Changing an antibody Fv against a bacterial DNA polymerase subunit beta

The starting design was an antibody Fv modelled against bacterial DNA polymerase subunit beta, possibly a single domain of it. All structures and binding effects described here are computed predictions, and experiments might show something different.

Target: MEQIQEFCQRWQVTEFALFGSVLRDDFRTDSDIDILITFSPTAKRGLTETLQMRDELQAIFNRPVDLIVKAAIERSENWLRRKNILESAQVIYAA

Starting design: VH: EVQLVQSGAEVKKPGASVKVSCKASGYGFAVFVYHWVRQAPGQGLEWIGGILPILGQIKYRQKFQGRVTMTADTSTSTVYMELSSLRSEDTAVYYCARAKVLFTPYGEITLITVWGQGTLVTVSS VL: DVQVTQSPSSLSASVGDRVTITCRSSQSVQYSNGKSYLSWYLHKPGKAPQLLIYEASNRASGVPDRFSGSGSGTDFTLTISSLQPEDFATYYCMQNDDGYLTFGQGTKVEIK

Residues are numbered sequentially along each chain, not by an antibody scheme. VH made nearly all the contacts. Its CDR-H1 lay along target V22 to F27, CDR-H2 met a hydrophobic patch around target F61, and CDR-H3 hydrogen-bonded to the backbone of the target strand at I92 and A94. VL D98 sat near the similarly charged target E2. This design was the first running best.

1. VH L102I changed a CDR-H3 leucine that lay along target V91, I92, Y93 and A94. Computed binding held level, and the change was not kept. Isoleucine retained only target Y93, while VH K59 reached target M1, perhaps offsetting the loss.

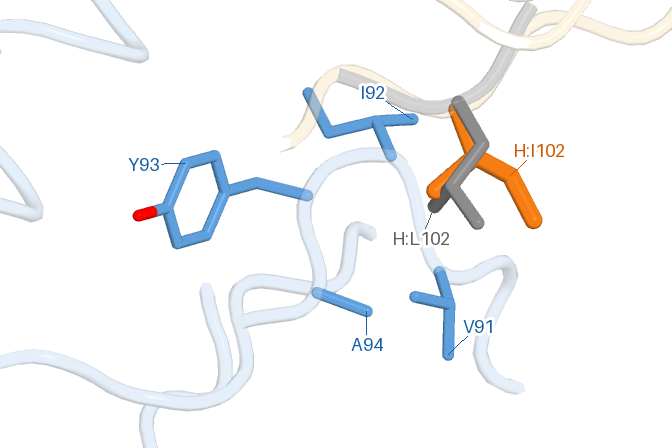
VH L102I is shown with the old side chain in gray, the new one in orange, and target V91, I92, Y93 and A94 in blue. In every panel, a dashed line is a polar contact in that particular model; the discussion ignores those that don't recur across predictions.

2. VH G28W+F103I altered two backbone partners of the target: G28 in CDR-H1 bonded to L23, and F103 in CDR-H3 bonded to I92 and A94 while touching Y93. The prediction was about even, so the running best stayed. The backbone bonds survived, W28 rested on target L23, and I103 added target M1, I4 and Q5, with no evident net benefit.

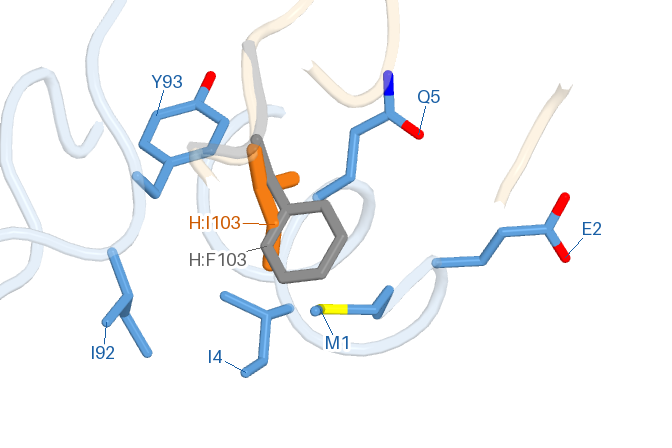
VH F103I is shown with target M1, I4, Q5, I92 and Y93.

3. VH V31D replaced a CDR-H1 valine nestled against target L18, V22 and L23. Computed binding went down sharply. No reliable bound arrangement emerged, probably because burying a charge among hydrophobic side chains is costly.

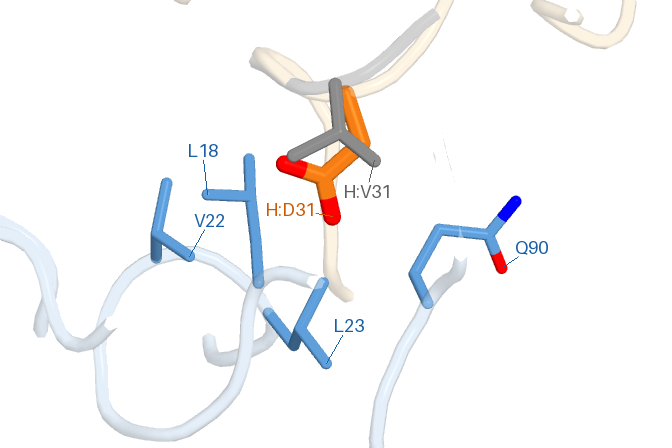
VH V31D is overlaid on the earlier pose beside target L18, V22, L23 and Q90.

4. VH Y27R+P105W changed a CDR-H1 tyrosine lying against target R24 and D25, and a CDR-H3 proline that touched target Y93 and A95 and bonded through its backbone to Q5. The pair came out far behind in the prediction. The Fv could not be placed with confidence. Tryptophan may have crowded the strand's end, but neither change was isolated here.

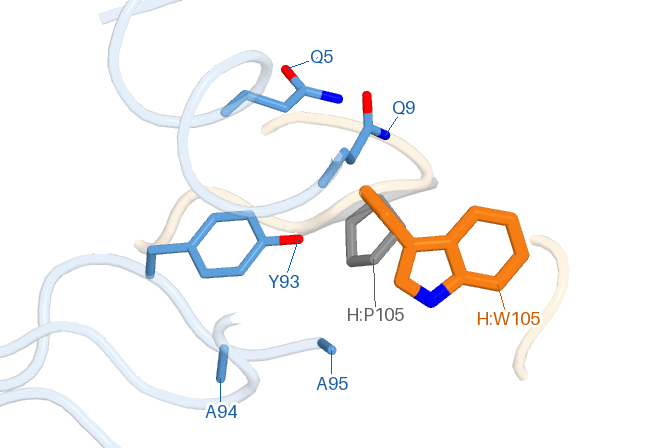
VH P105W is shown with target Q5, Q9, Y93 and A95.

5. VH I54Y put an aromatic ring in CDR-H2, where isoleucine contacted target V22, F27, I33 and F61. This was expected to hurt binding. Tyrosine reached target L18 but lost F27 and I33, suggesting that its shape suited the patch less well.

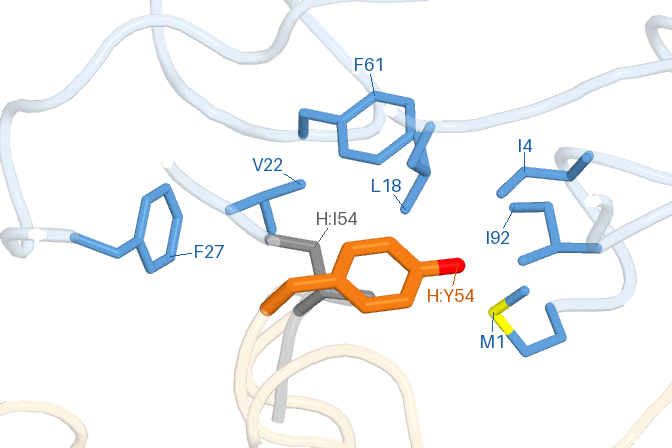
VH I54Y is shown with target L18, V22, F27 and F61.

6. VH Y27H+F103N replaced the rings resting on target R24 and D25 and on target Y93, respectively. Predicted binding fell steeply, and the model gave no dependable complex. A small polar asparagine may fit poorly beside the hydrophobic strand, although the histidine could also have contributed.

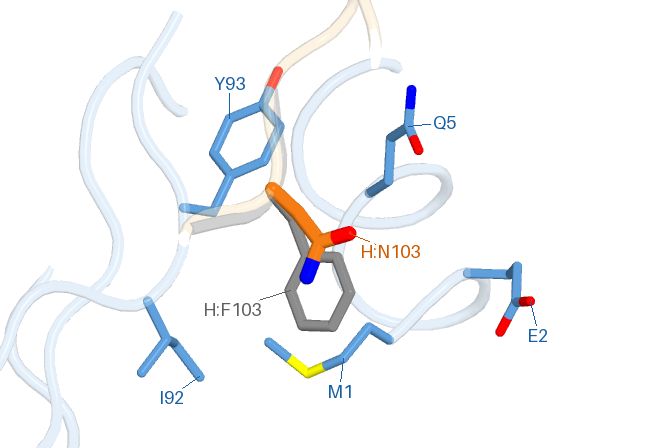
VH F103N is shown with target E2, Q5, I92 and Y93.

7. VH G28W, now alone, replaced the glycine whose backbone bonded to target L23. It came out far behind in the prediction, with no trustworthy placement. The same tryptophan had been tolerated alongside VH F103I, so a simple lack of room cannot explain this, and the contacts leave the difference unresolved.

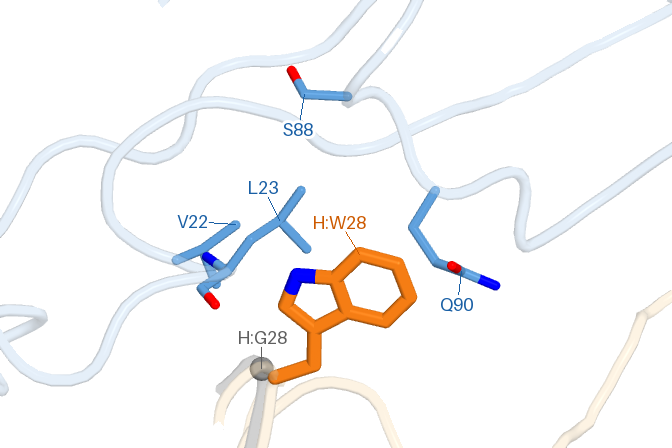
VH G28W is shown with target V22, L23, S88 and Q90.

8. VH I54L+P105A changed the isoleucine in the patch around target F61 and the proline against target Y93 and A95. Together they were expected to hurt binding badly. How the Fv sat became uncertain. Altered branching at VH 54, a looser CDR-H3, or both could be responsible.

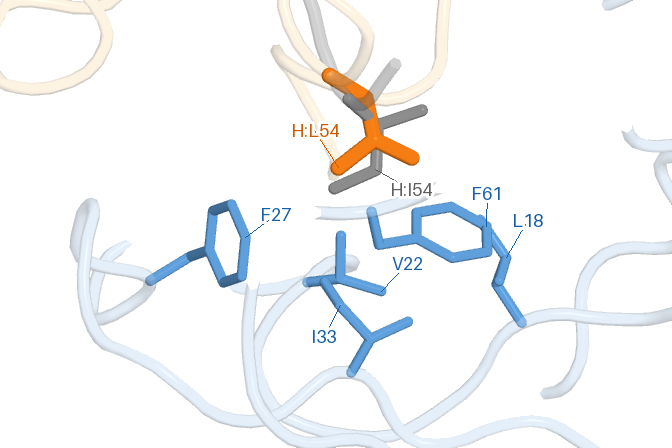
VH I54L is shown with target V22, F27, I33 and F61.

9. VH F32Y + VL Q30L changed residues in CDR-H1 and CDR-L1, neither in steady contact with the target. Computed binding went up, and this became the running best. VH Y32 grazed target Q90, VH F103 gained target I4, and VL L30 still had no stable contact. The added hydroxyl may suit the polar glutamine, but the credit cannot be divided.

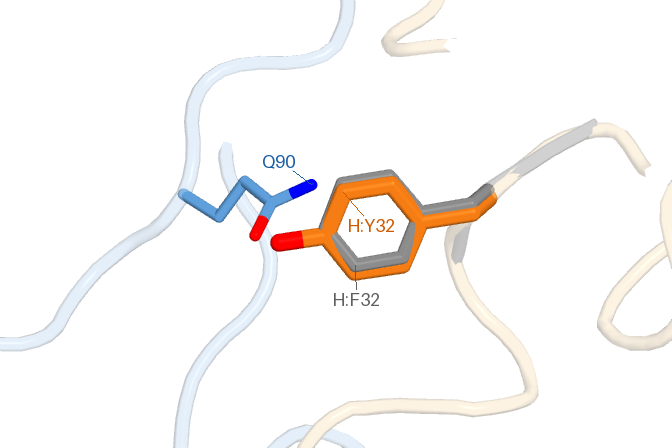
VH F32Y is shown with target Q90.

10. VH A30V+V31Y enlarged neighbouring CDR-H1 residues, the first touching target F27 and the second target L18, V22 and L23. The prediction put the pair far behind, without a convincing docked position. The site occupied by VH V31 may be too tight for tyrosine, though the two changes were not separated.

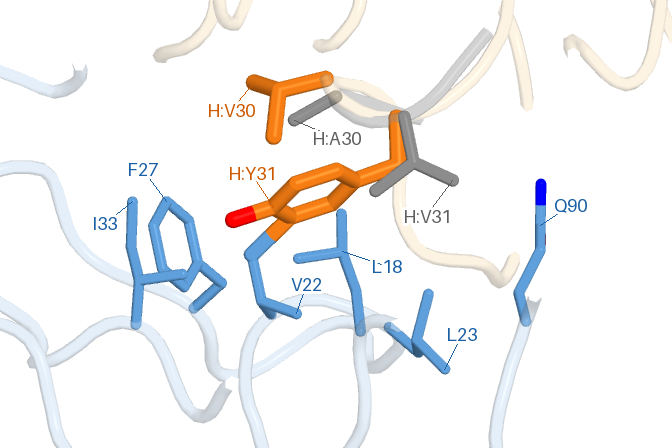
VH A30V+V31Y is shown with target L18, V22, L23 and F27.

11. VH A99G removed a methyl group at the base of CDR-H3, where there was no lasting target contact. The design came out ahead in the prediction and was carried forward. Glycine made no contact either, so the interface does not explain the gain. Extra backbone freedom may have helped the loop settle.

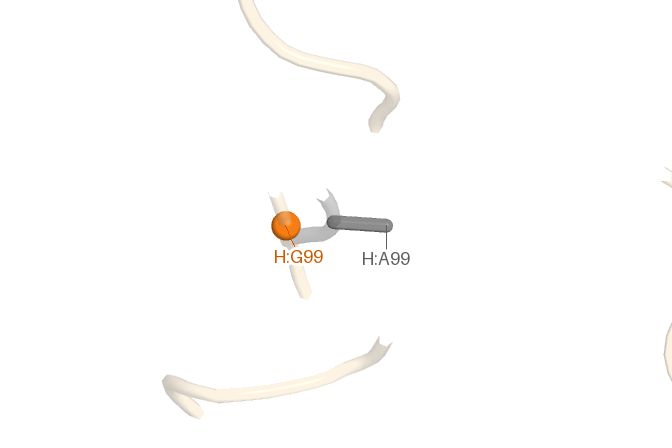
VH A99G is shown with no target residue near enough to draw.

12. VH Q57S + VL V29A+S32G shortened a CDR-H2 glutamine that brushed target E2 and two CDR-L1 residues lacking steady target contact. The combination was expected to help binding and became the running best. VH S57 still only skimmed E2, and the VL positions gained no contacts, so any benefit was perhaps indirect.

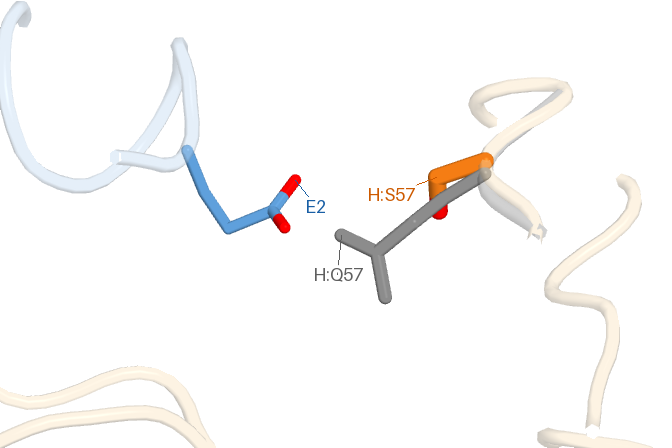
VH Q57S is shown with target E2.

13. VH L55M+L102W replaced a CDR-H2 leucine against target I4 and F61, and the CDR-H3 leucine now against target V91, I92 and Y93. Computed binding dropped a long way. Methionine kept the same partners, whereas tryptophan made only glancing contact with V91 and I92. That suggests a poor fit for the large ring, without clearing methionine.

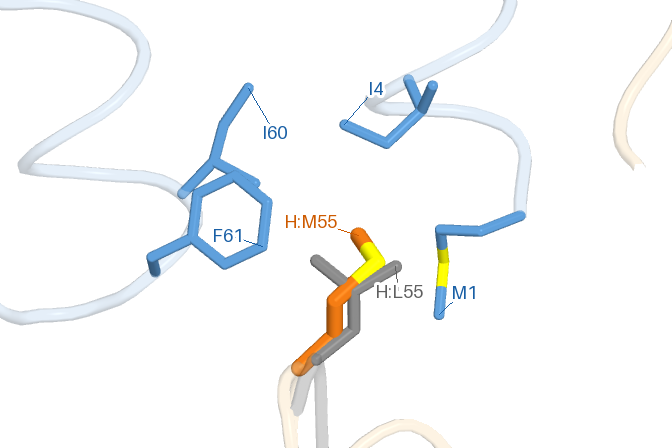
VH L55M is shown with target M1, I4, I60 and F61.

14. VH L102V+F103I changed that same CDR-H3 leucine and its neighbour, which by now touched target E2, I4, Q5 and Y93. This design came out behind in the prediction. I103 kept the backbone bonds, but V102 reached only target Y93. A salt bridge that the running best had between VH K59 and target E2 vanished, as did a like-charge approach by VH E108. These losses of packing and charge pairing may have outweighed new contacts elsewhere.

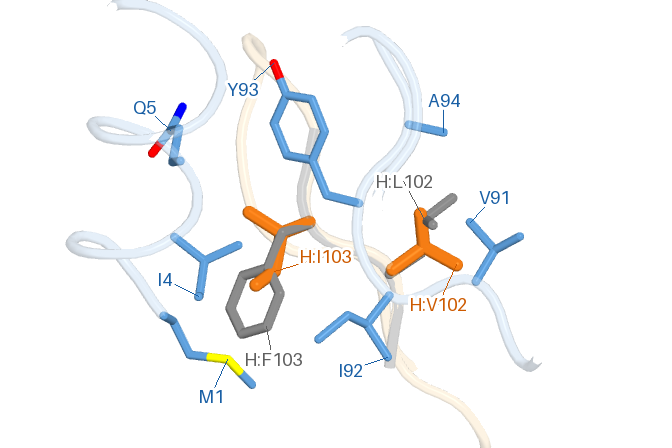
VH L102V+F103I is shown with target I4, Q5, V91, I92 and Y93.

15. VH I54W placed the largest side chain where isoleucine met target V22, F27, I33 and F61. It was expected to hurt binding greatly. Tryptophan added target I4, L18 and I92 but lost F27, while VH Y27 left target D25 and the VH K59 salt bridge broke. Its bulk probably shifted the surrounding interface.

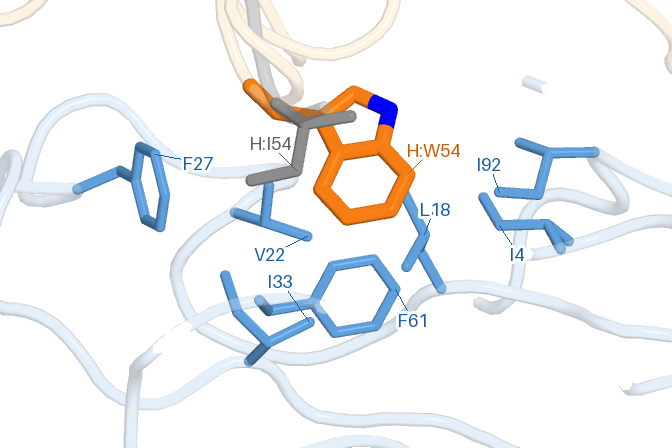
VH I54W is shown with target I4, L18, V22, F27, I33, F61 and I92.

16. VH A30V+G107A enlarged the alanine on target F27 and a CDR-H3 glycine in faint contact with target Q5. Predicted binding hardly moved, and neither change was kept. V30 stayed on F27 and the A107 backbone bonded to Q5. Losing the salt bridge to target E2 and the contact between VH L102 and target V91 may have cancelled any gain.

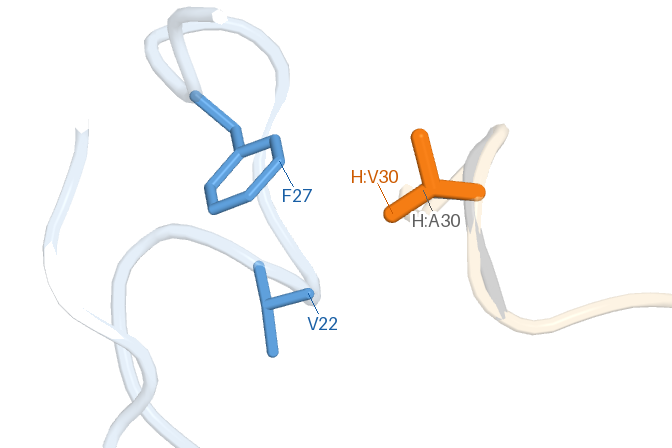
VH A30V is shown with target V22 and F27.

17. VH Y27R alone replaced the tyrosine against target R24 and D25. The prediction was roughly a tie, leaving the running best in place. Arginine kept R24 but formed no salt bridge with D25. This tolerance points toward VH P105W as the problem in design 4, although the background had since changed.

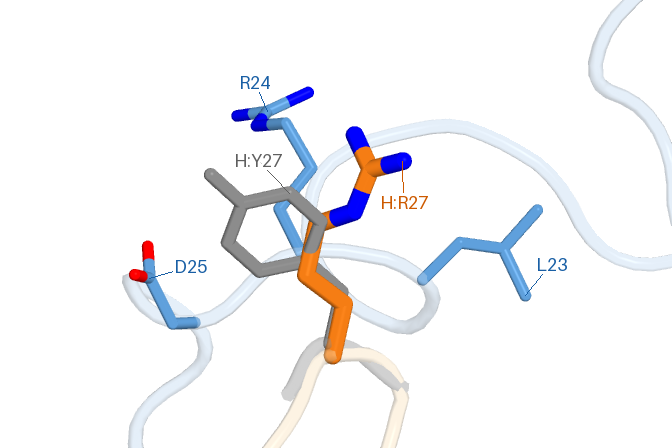
VH Y27R is shown with target L23, R24 and D25.

The overall best was design 12, carrying VH F32Y+Q57S+A99G and VL V29A+Q30L+S32G. It came out far ahead of the start in the prediction, with a confidently modelled interface.

Final design: VH: EVQLVQSGAEVKKPGASVKVSCKASGYGFAVYVYHWVRQAPGQGLEWIGGILPILGSIKYRQKFQGRVTMTADTSTSTVYMELSSLRSEDTAVYYCARGKVLFTPYGEITLITVWGQGTLVTVSS VL: DVQVTQSPSSLSASVGDRVTITCRSSQSALYGNGKSYLSWYLHKPGKAPQLLIYEASNRASGVPDRFSGSGSGTDFTLTISSLQPEDFATYYCMQNDDGYLTFGQGTKVEIK

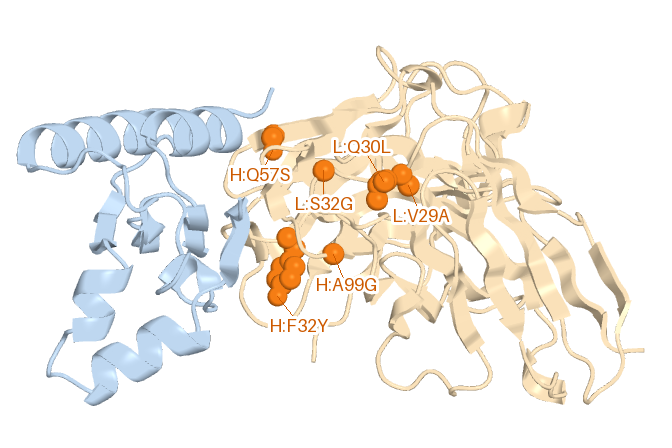
The whole final complex is shown with the target in pale blue, the binder in pale orange, and side chains that differ from the start as orange spheres.

Against this target, the predictions favor compact hydrophobic side chains at the centre: VH V31 on target L18, V22 and L23, and VH I54 and L55 around target F61. Along the target strand from V91 to A94, they favor leucine at VH 102, a hydrophobic residue such as phenylalanine at VH 103, and probably proline at VH 105. Backbone bonds from VH G28, F103 and T104, and the salt bridge from VH K59 to target E2, support this packing.

The predictions argue against a negative charge at VH 31, aromatic rings at VH 54 and tryptophan alone at VH 28. Less certainly, because the changes came in pairs, they disfavor large rings at VH 31, 102 and 105 and a small polar residue at VH 103. They favor preserving the central contacts and making modest changes at the rim or away from the target, where every computed gain arose.